The site on beta-hydroxyacyl-ACP dehydratase posed a mixed chemical problem. An exposed strand edge offered backbone hydrogen bonds, while the neighboring helices and loops set aromatic and aliphatic side chains among acidic ones, which are costly to bury without polar partners. All structures and binding effects described here were computed, and none was measured.

Target sequence: MITVAEIKRMLPHRYPMLLVDRVTELVPGERASGLKAVTCNEPWYEGMPDTASEEDYHYPWTVLIESWCHVAGVLVTWDRPNPDVRSGKAMLLGGISDAEFHRPVVPGDVVEHHVRLARRVGETYVFEGESLVGKETALTIGRLTMTMRPASDLAAPPMSAPPTSAPPAAEPRVPGPSLPDPPVPDPL

Starting binder, a 67-residue minibinder and the first baseline: KEEFILISISSDNGEDALKKALKFADENGIPVKERKTKNTKIYKSVDEKKLFEAILFGNYFLLLIKV

Predicted complex (target, then binder):
Amino acid sequence: MITVAEIKRMLPHRYPMLLVDRVTELVPGERASGLKAVTCNEPWYEGMPDTASEEDYHYPWTVLIESWCHVAGVLVTWDRPNPDVRSGKAMLLGGISDAEFHRPVVPGDVVEHHVRLARRVGETYVFEGESLVGKETALTIGRLTMTMRPASDLAAPPMSAPPTSAPPAAEPRVPGPSLPDPPVPDPL
Amino acid sequence: KEEFILISISSDNGEDALKKALKFADENGIPVKERKTKNTKIYKSVDEKKLFEAILFGNYFLLLIKV
């Protein structure tokens, strides 16, 4: 069991982008599992009107995947507690394949992320896994690729398809743990 | 195999990134449902076959697109 205080020594993410509450299993070099409790007080629900539908409370898929990626980040960085990111490496998302979305996640759900390292070639990591709510699958990820890069290599994030352009000279932050203190954004 | 683009950034250029993402949705005929508050803008596709999800929260921009 890795607590949120310990996770903060492994990952640079902070409120409101600290999206894993506990790591419940860690098998170095192989797999990790983590929990995210979803509540009605998440930032994505700010200003939710009294007339909101049940669908309006579906947890955003992009945020759920970010939460899953935080567990992947712990699997990669657990033996290097929150090092100062100003002189090290950051994780760059390379892509997602075969993602399936099986049921919505809503307030009151406790999400269990399961992340398995399928392959590592140098600084490139390939993950697979799923997110569960109880016995039900919410999200399946067939392949998610992340690469550790020196923070100085971070330009606009790569896009395999439009929008027609990324912001020039932006300091985008890529998914995954940012180990030196980067000027870049949080991971997925 | 299905491919997805996922972007997660924190920068002062989040509004520009959102504008580009919405232009992509428009150019590809992806109708979106908008929810907008003081600190949050959320856009979700209404057609599950054309997944598009964009969130701007403060300076955080998150995007998921099925390509």

Each variant made changes to the binder and was compared with the baseline, the best design up to that point.

## Variant 1: E2G and F4Y

E2G with F4Y was predicted to improve binding, and both were carried forward. In the binder's first strand, G2 kept the backbone pairing with target D98 and extended it to A99. Y4, like the phenylalanine, paired with target I96 and packed against I96, A99 and F101. Longer strand pairing may have helped, though neither change was tested alone.

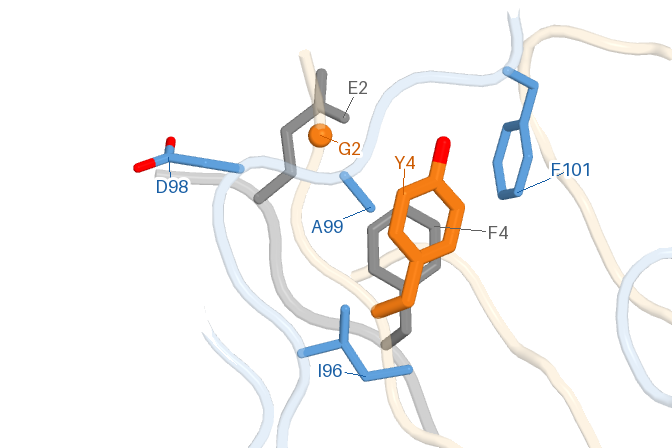
F4Y and E2G near target I96, D98, A99 and F101, with old side chains gray, new ones orange and target residues blue. Dashes in these pictures mark polar contacts in a single prediction; the text counts only contacts that most of the models share.

## Variant 2: I7S and K33Q

With I7S and K33Q, predicted affinity was lower. S7, in the first strand, gained a hydrogen bond to target S160, but neutral Q33 in the second lost the salt bridge to target D56. The isoleucine had made no steady target contact, so its removal may have mattered through the binder's own fold.

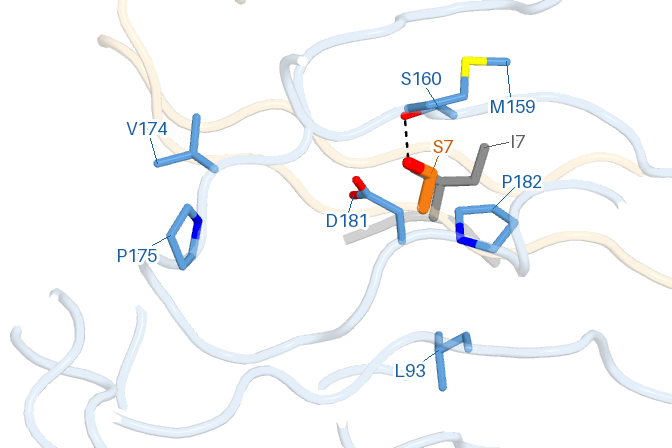
I7S with target residues including L93, M159 and S160.

## Variant 3: A17M and I55W

A17M and I55W left predicted binding about the same. Helix position 17 had no lasting target contact before or after. In the fourth strand, W55 kept the packing on target W44 and P60 and reached T62, perhaps offsetting losses elsewhere, including the bridge from binder K33 to target D56.

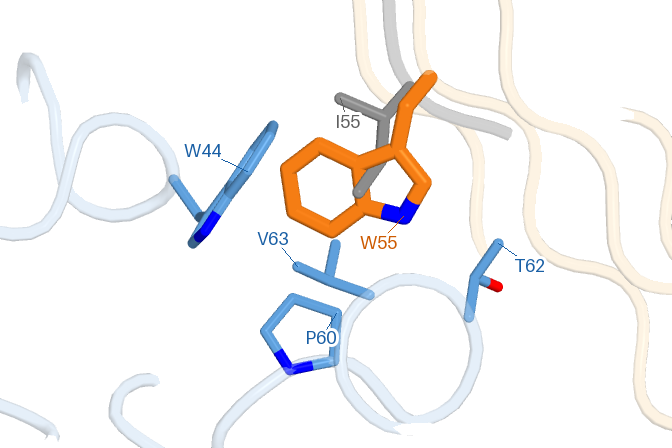
I55W beside target W44, P60, T62 and V63.

## Variant 4: A17L and K20Q

The pair A17L and K20Q had little effect on predicted affinity. Neither helix position held a steady contact with the target in either design, which probably explained the indifference to added bulk and lost charge.

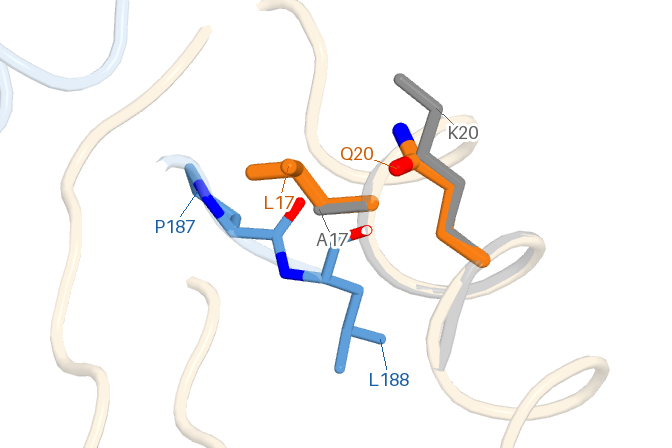
A17L and K20Q near target P187 and L188, with the old binder laid onto the new pose.

## Variant 5: R35W and T37Y

The variant carrying R35W and T37Y was expected to be a weaker binder. Second-strand R35 had hydrogen-bonded to the backbone of target W44 and E46, and loop residue T37 to E46. The new rings only packed, across target E46 to P49, and binder N39 and T40 also lost their bonds to E46. Nonpolar contact seemed a poor substitute for this polar network.

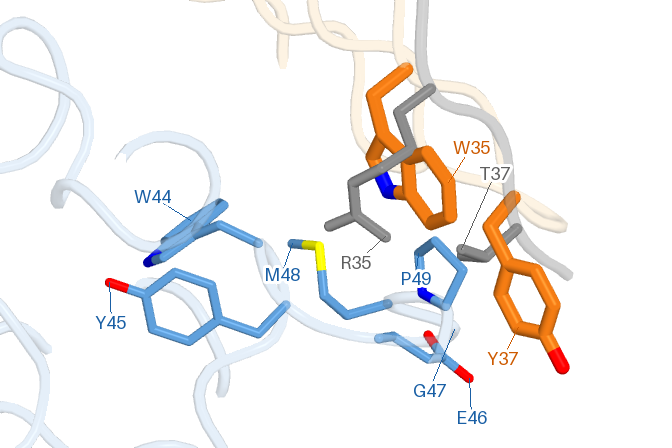
R35W and T37Y along target W44 to P49.

## Variant 6: D16E and Y60F

After D16E and Y60F, predicted binding was essentially unchanged. Helix position 16 formed no regular target contact with either acid. In the fifth strand, F60 lay against target P16 and M17 as the tyrosine had, suggesting that the hydroxyl was dispensable.

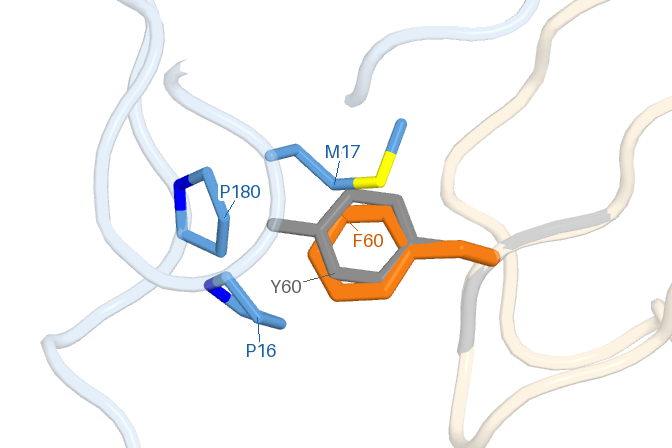
Y60F near target P16, M17 and P180, with the old binder laid onto the new pose.

## Variant 7: G2A and L63K

G2A with L63K was predicted to impair binding severely. A2 lost the backbone pairing with target D98 and A99, and binder Y4 lost its pairing with I96. Fifth-strand K63 rested against target P187, where the leucine had only grazed T62. Glutamate at position 2 had also allowed pairing, so the methyl group alone was not an obvious cause; the lysine may have disturbed the binder's sheet.

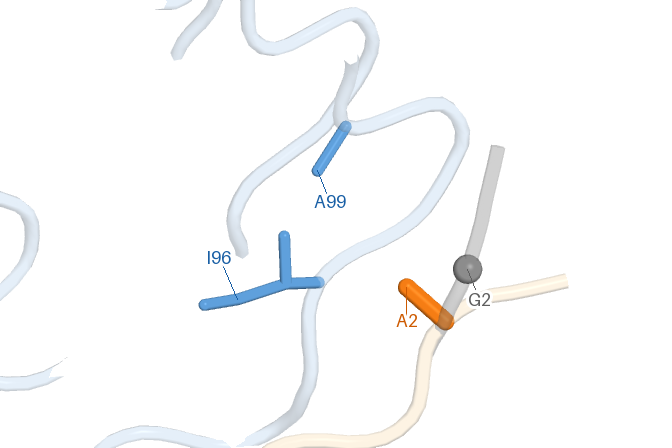
G2A beside target I96 and A99.

## Variant 8: I7A and I55L

For I7A and I55L, predicted binding was weaker. L55 retained the packing on target W44 and P60, and A7, like the isoleucine, had no steady target partner. These contacts did not explain the result, although binder E53 lost a hydrogen bond to target T62. Alanine's lower preference for strands may have contributed.

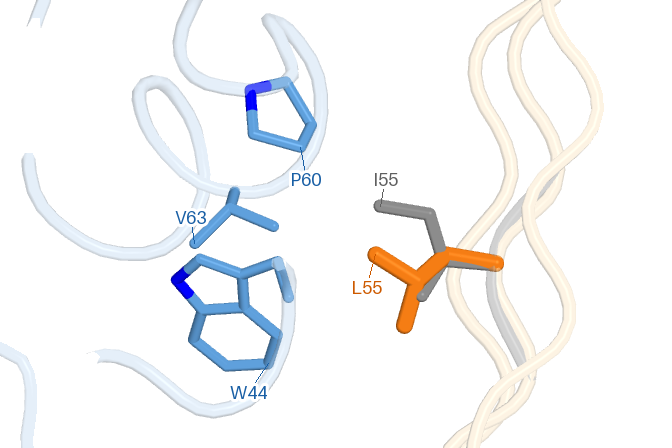
I55L near target W44, P60 and V63, with the old binder laid onto the new pose.

## Variant 9: K1D and Y4R

With K1D and Y4R, predicted affinity was much lower. Terminal D1 lost the lysine's packing on target E100 and brought negative charge to an acidic stretch. R4 kept neither the tyrosine's backbone bond to target I96 nor its packing on I96, A99 and F101, and binder G2 came unpaired too. A charged side chain probably suited this hydrophobic patch poorly.

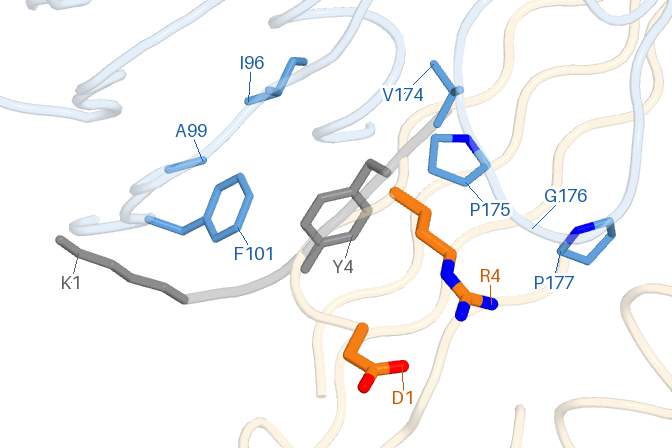
Y4R and K1D with target residues including I96, A99 and F101.

## Variant 10: K38R and I55M

K38R and I55M made no clear difference to predicted binding. Loop residue K38 had only brushed target E46, and R38 found no steady partner. M55 still covered target W44 and P60 and added V63, so a longer hydrophobic side chain again appeared tolerated without evident benefit.

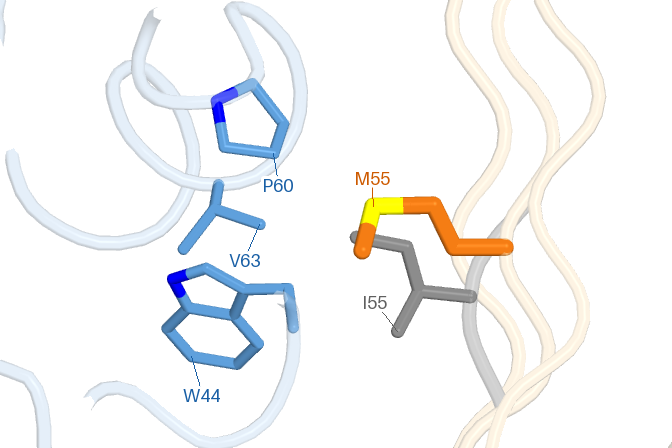
I55M beside target W44, P60 and V63.

## Variant 11: I7V and L62P

Combining I7V and L62P was predicted to impair binding. V7 gained packing on target S160, but fifth-strand P62 gave up the leucine's packing on target M17, T62 and V63, keeping only glancing contact with the last two. Proline lacks a backbone NH and may have distorted the strand, though its effect could not be separated from that of I7V.

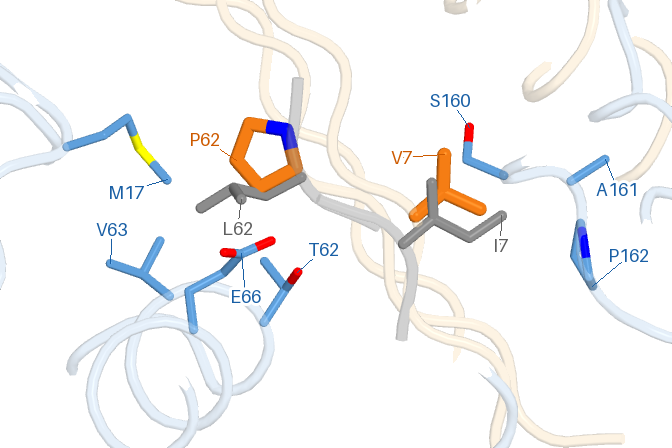
I7V and L62P with target residues including M17, T62, V63 and S160.

## Variant 12: K1G and T37S

The variant with K1G and T37S was expected to be a stronger binder, and it became the baseline. G1 traded packing on target E100 for a backbone hydrogen bond to D98. S37 kept the threonine's contacts with target E46 and added a bond to its backbone, while binder T40 gained bonds to target P43 and E46. Smaller residues may have allowed a closer approach at either site.

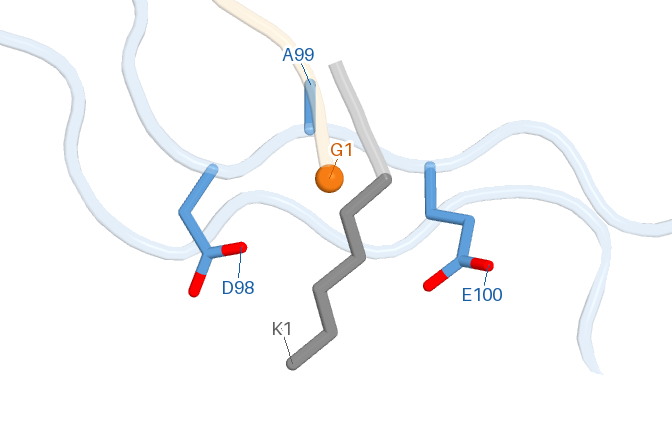
K1G beside target D98, A99 and E100.

## Variant 13: E3D and T40V

With E3D and T40V, predicted affinity was higher, and both changes were kept. First-strand D3 lost the hydrogen bond to target S97 but still packed there and bonded to the D98 backbone. Third-strand V40 gave up the threonine's bonds to target P43 and E46. These losses did not explain the gain, but binder I55 and F57 picked up packing on target W44, which may have outweighed them.

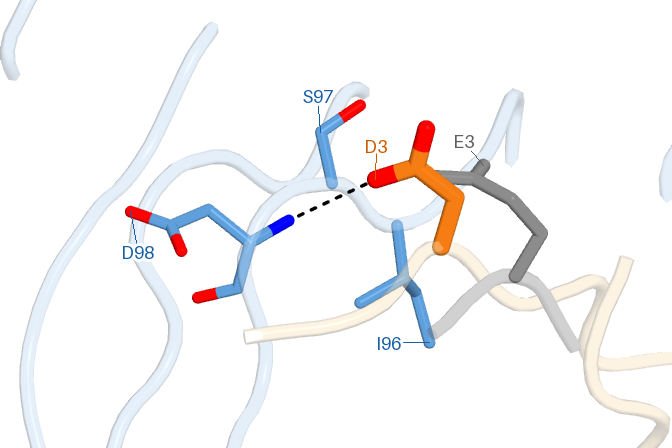
E3D beside target I96, S97 and D98.

## Variant 14: L6F and L51Q

L6F with L51Q left predicted affinity roughly level. In the first strand, F6 extended the leucine's packing on target I65 and L93 to T62, E66 and I96. Polar Q51, in a loop, lost contact with target F101, which binder K50 then touched. Gains and losses may have canceled.

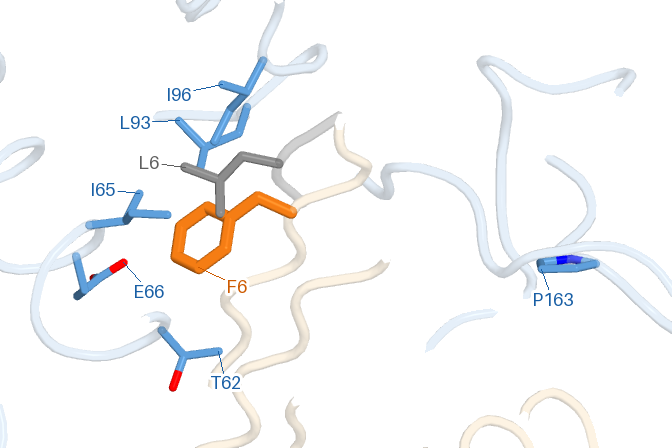
L6F among target T62, I65, E66, L93, I96 and P163.

## Variant 15: L6F and L63F

When L6F was paired with L63F, predicted binding again stayed about the same. F6 made the same broader contacts, and F63, like the leucine, only skimmed target T62. Both L6F variants lost the packing of binder I55 on target W44 and of binder L64 on target T62, so the ring may have redistributed contact more than it added.

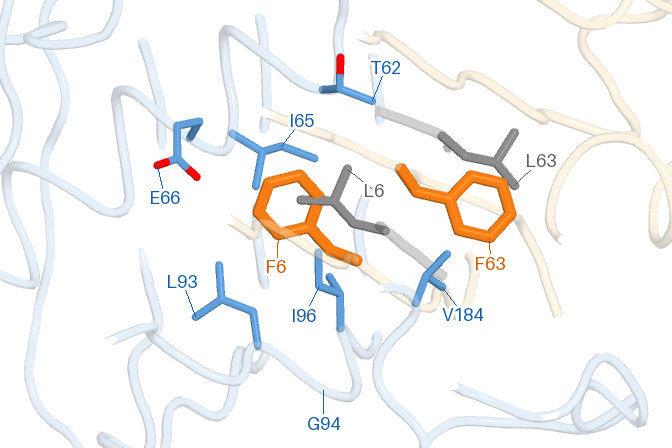
L6F and L63F with target residues including T62, I65, L93 and I96.

## Variant 16: I5L and F57L

I5L and F57L produced no appreciable change in predicted affinity. First-strand L5 lightly touched target G94 and G95, where the isoleucine had no steady contact. Fourth-strand L57 preserved the packing on target P16, P43 and W44, suggesting that this patch accepted aliphatic as well as aromatic cover.

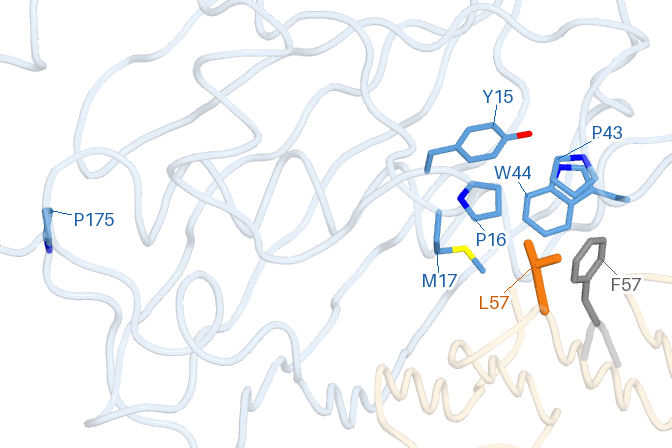
F57L with target residues including P16, P43 and W44.

## What the predictions favor

Variant 13 was the best design overall, carrying K1G, E2G, E3D, F4Y, T37S and T40V. Its predicted binding was far stronger than that of the starting design, and its interface was modelled with confidence.

Final binder: GGDYILISISSDNGEDALKKALKFADENGIPVKERKSKNVKIYKSVDEKKLFEAILFGNYFLLLIKV

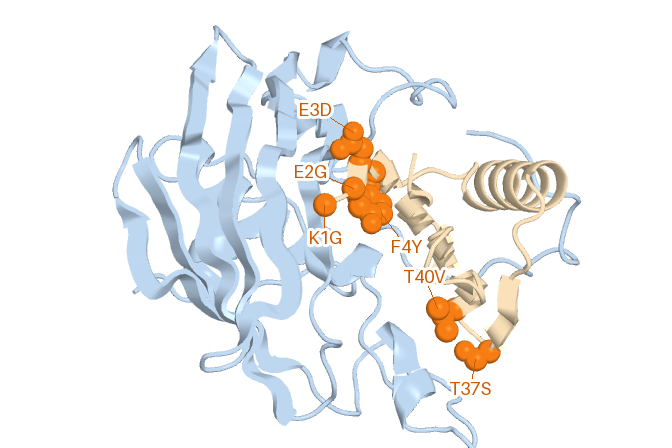
The final complex, with the target pale blue, the binder pale orange and side chains that differ from the start as orange spheres.

The predictions favored a first strand paired with target I96 to A99, with glycines at binder positions 1 and 2 and an aromatic ring at 4 against target A99 and F101. They also favored hydrogen-bonding residues at the target's W44 to E46 stretch, supplied by binder R35, a small hydroxyl side chain at 37, and N39. Position 40 could be nonpolar.

Hydrophobic side chains at binder positions 6, 55, 57, 60, 62 and 64 covered target P16, M17, P43, W44, P60 to T62, I65 and L93, with no clear benefit from extra bulk where it was tried. Around them, binder S8 bonded to target E66, binder E53 to target W61 and T62, and binder K33 and D12 formed salt bridges with target D56 and R173, respectively.

Although each was tested alongside another change, the predictions argued against charge at binder position 4, acid at 1, large rings at 35 and 37, proline at 62, G2A combined with L63K, and smaller replacements for I7.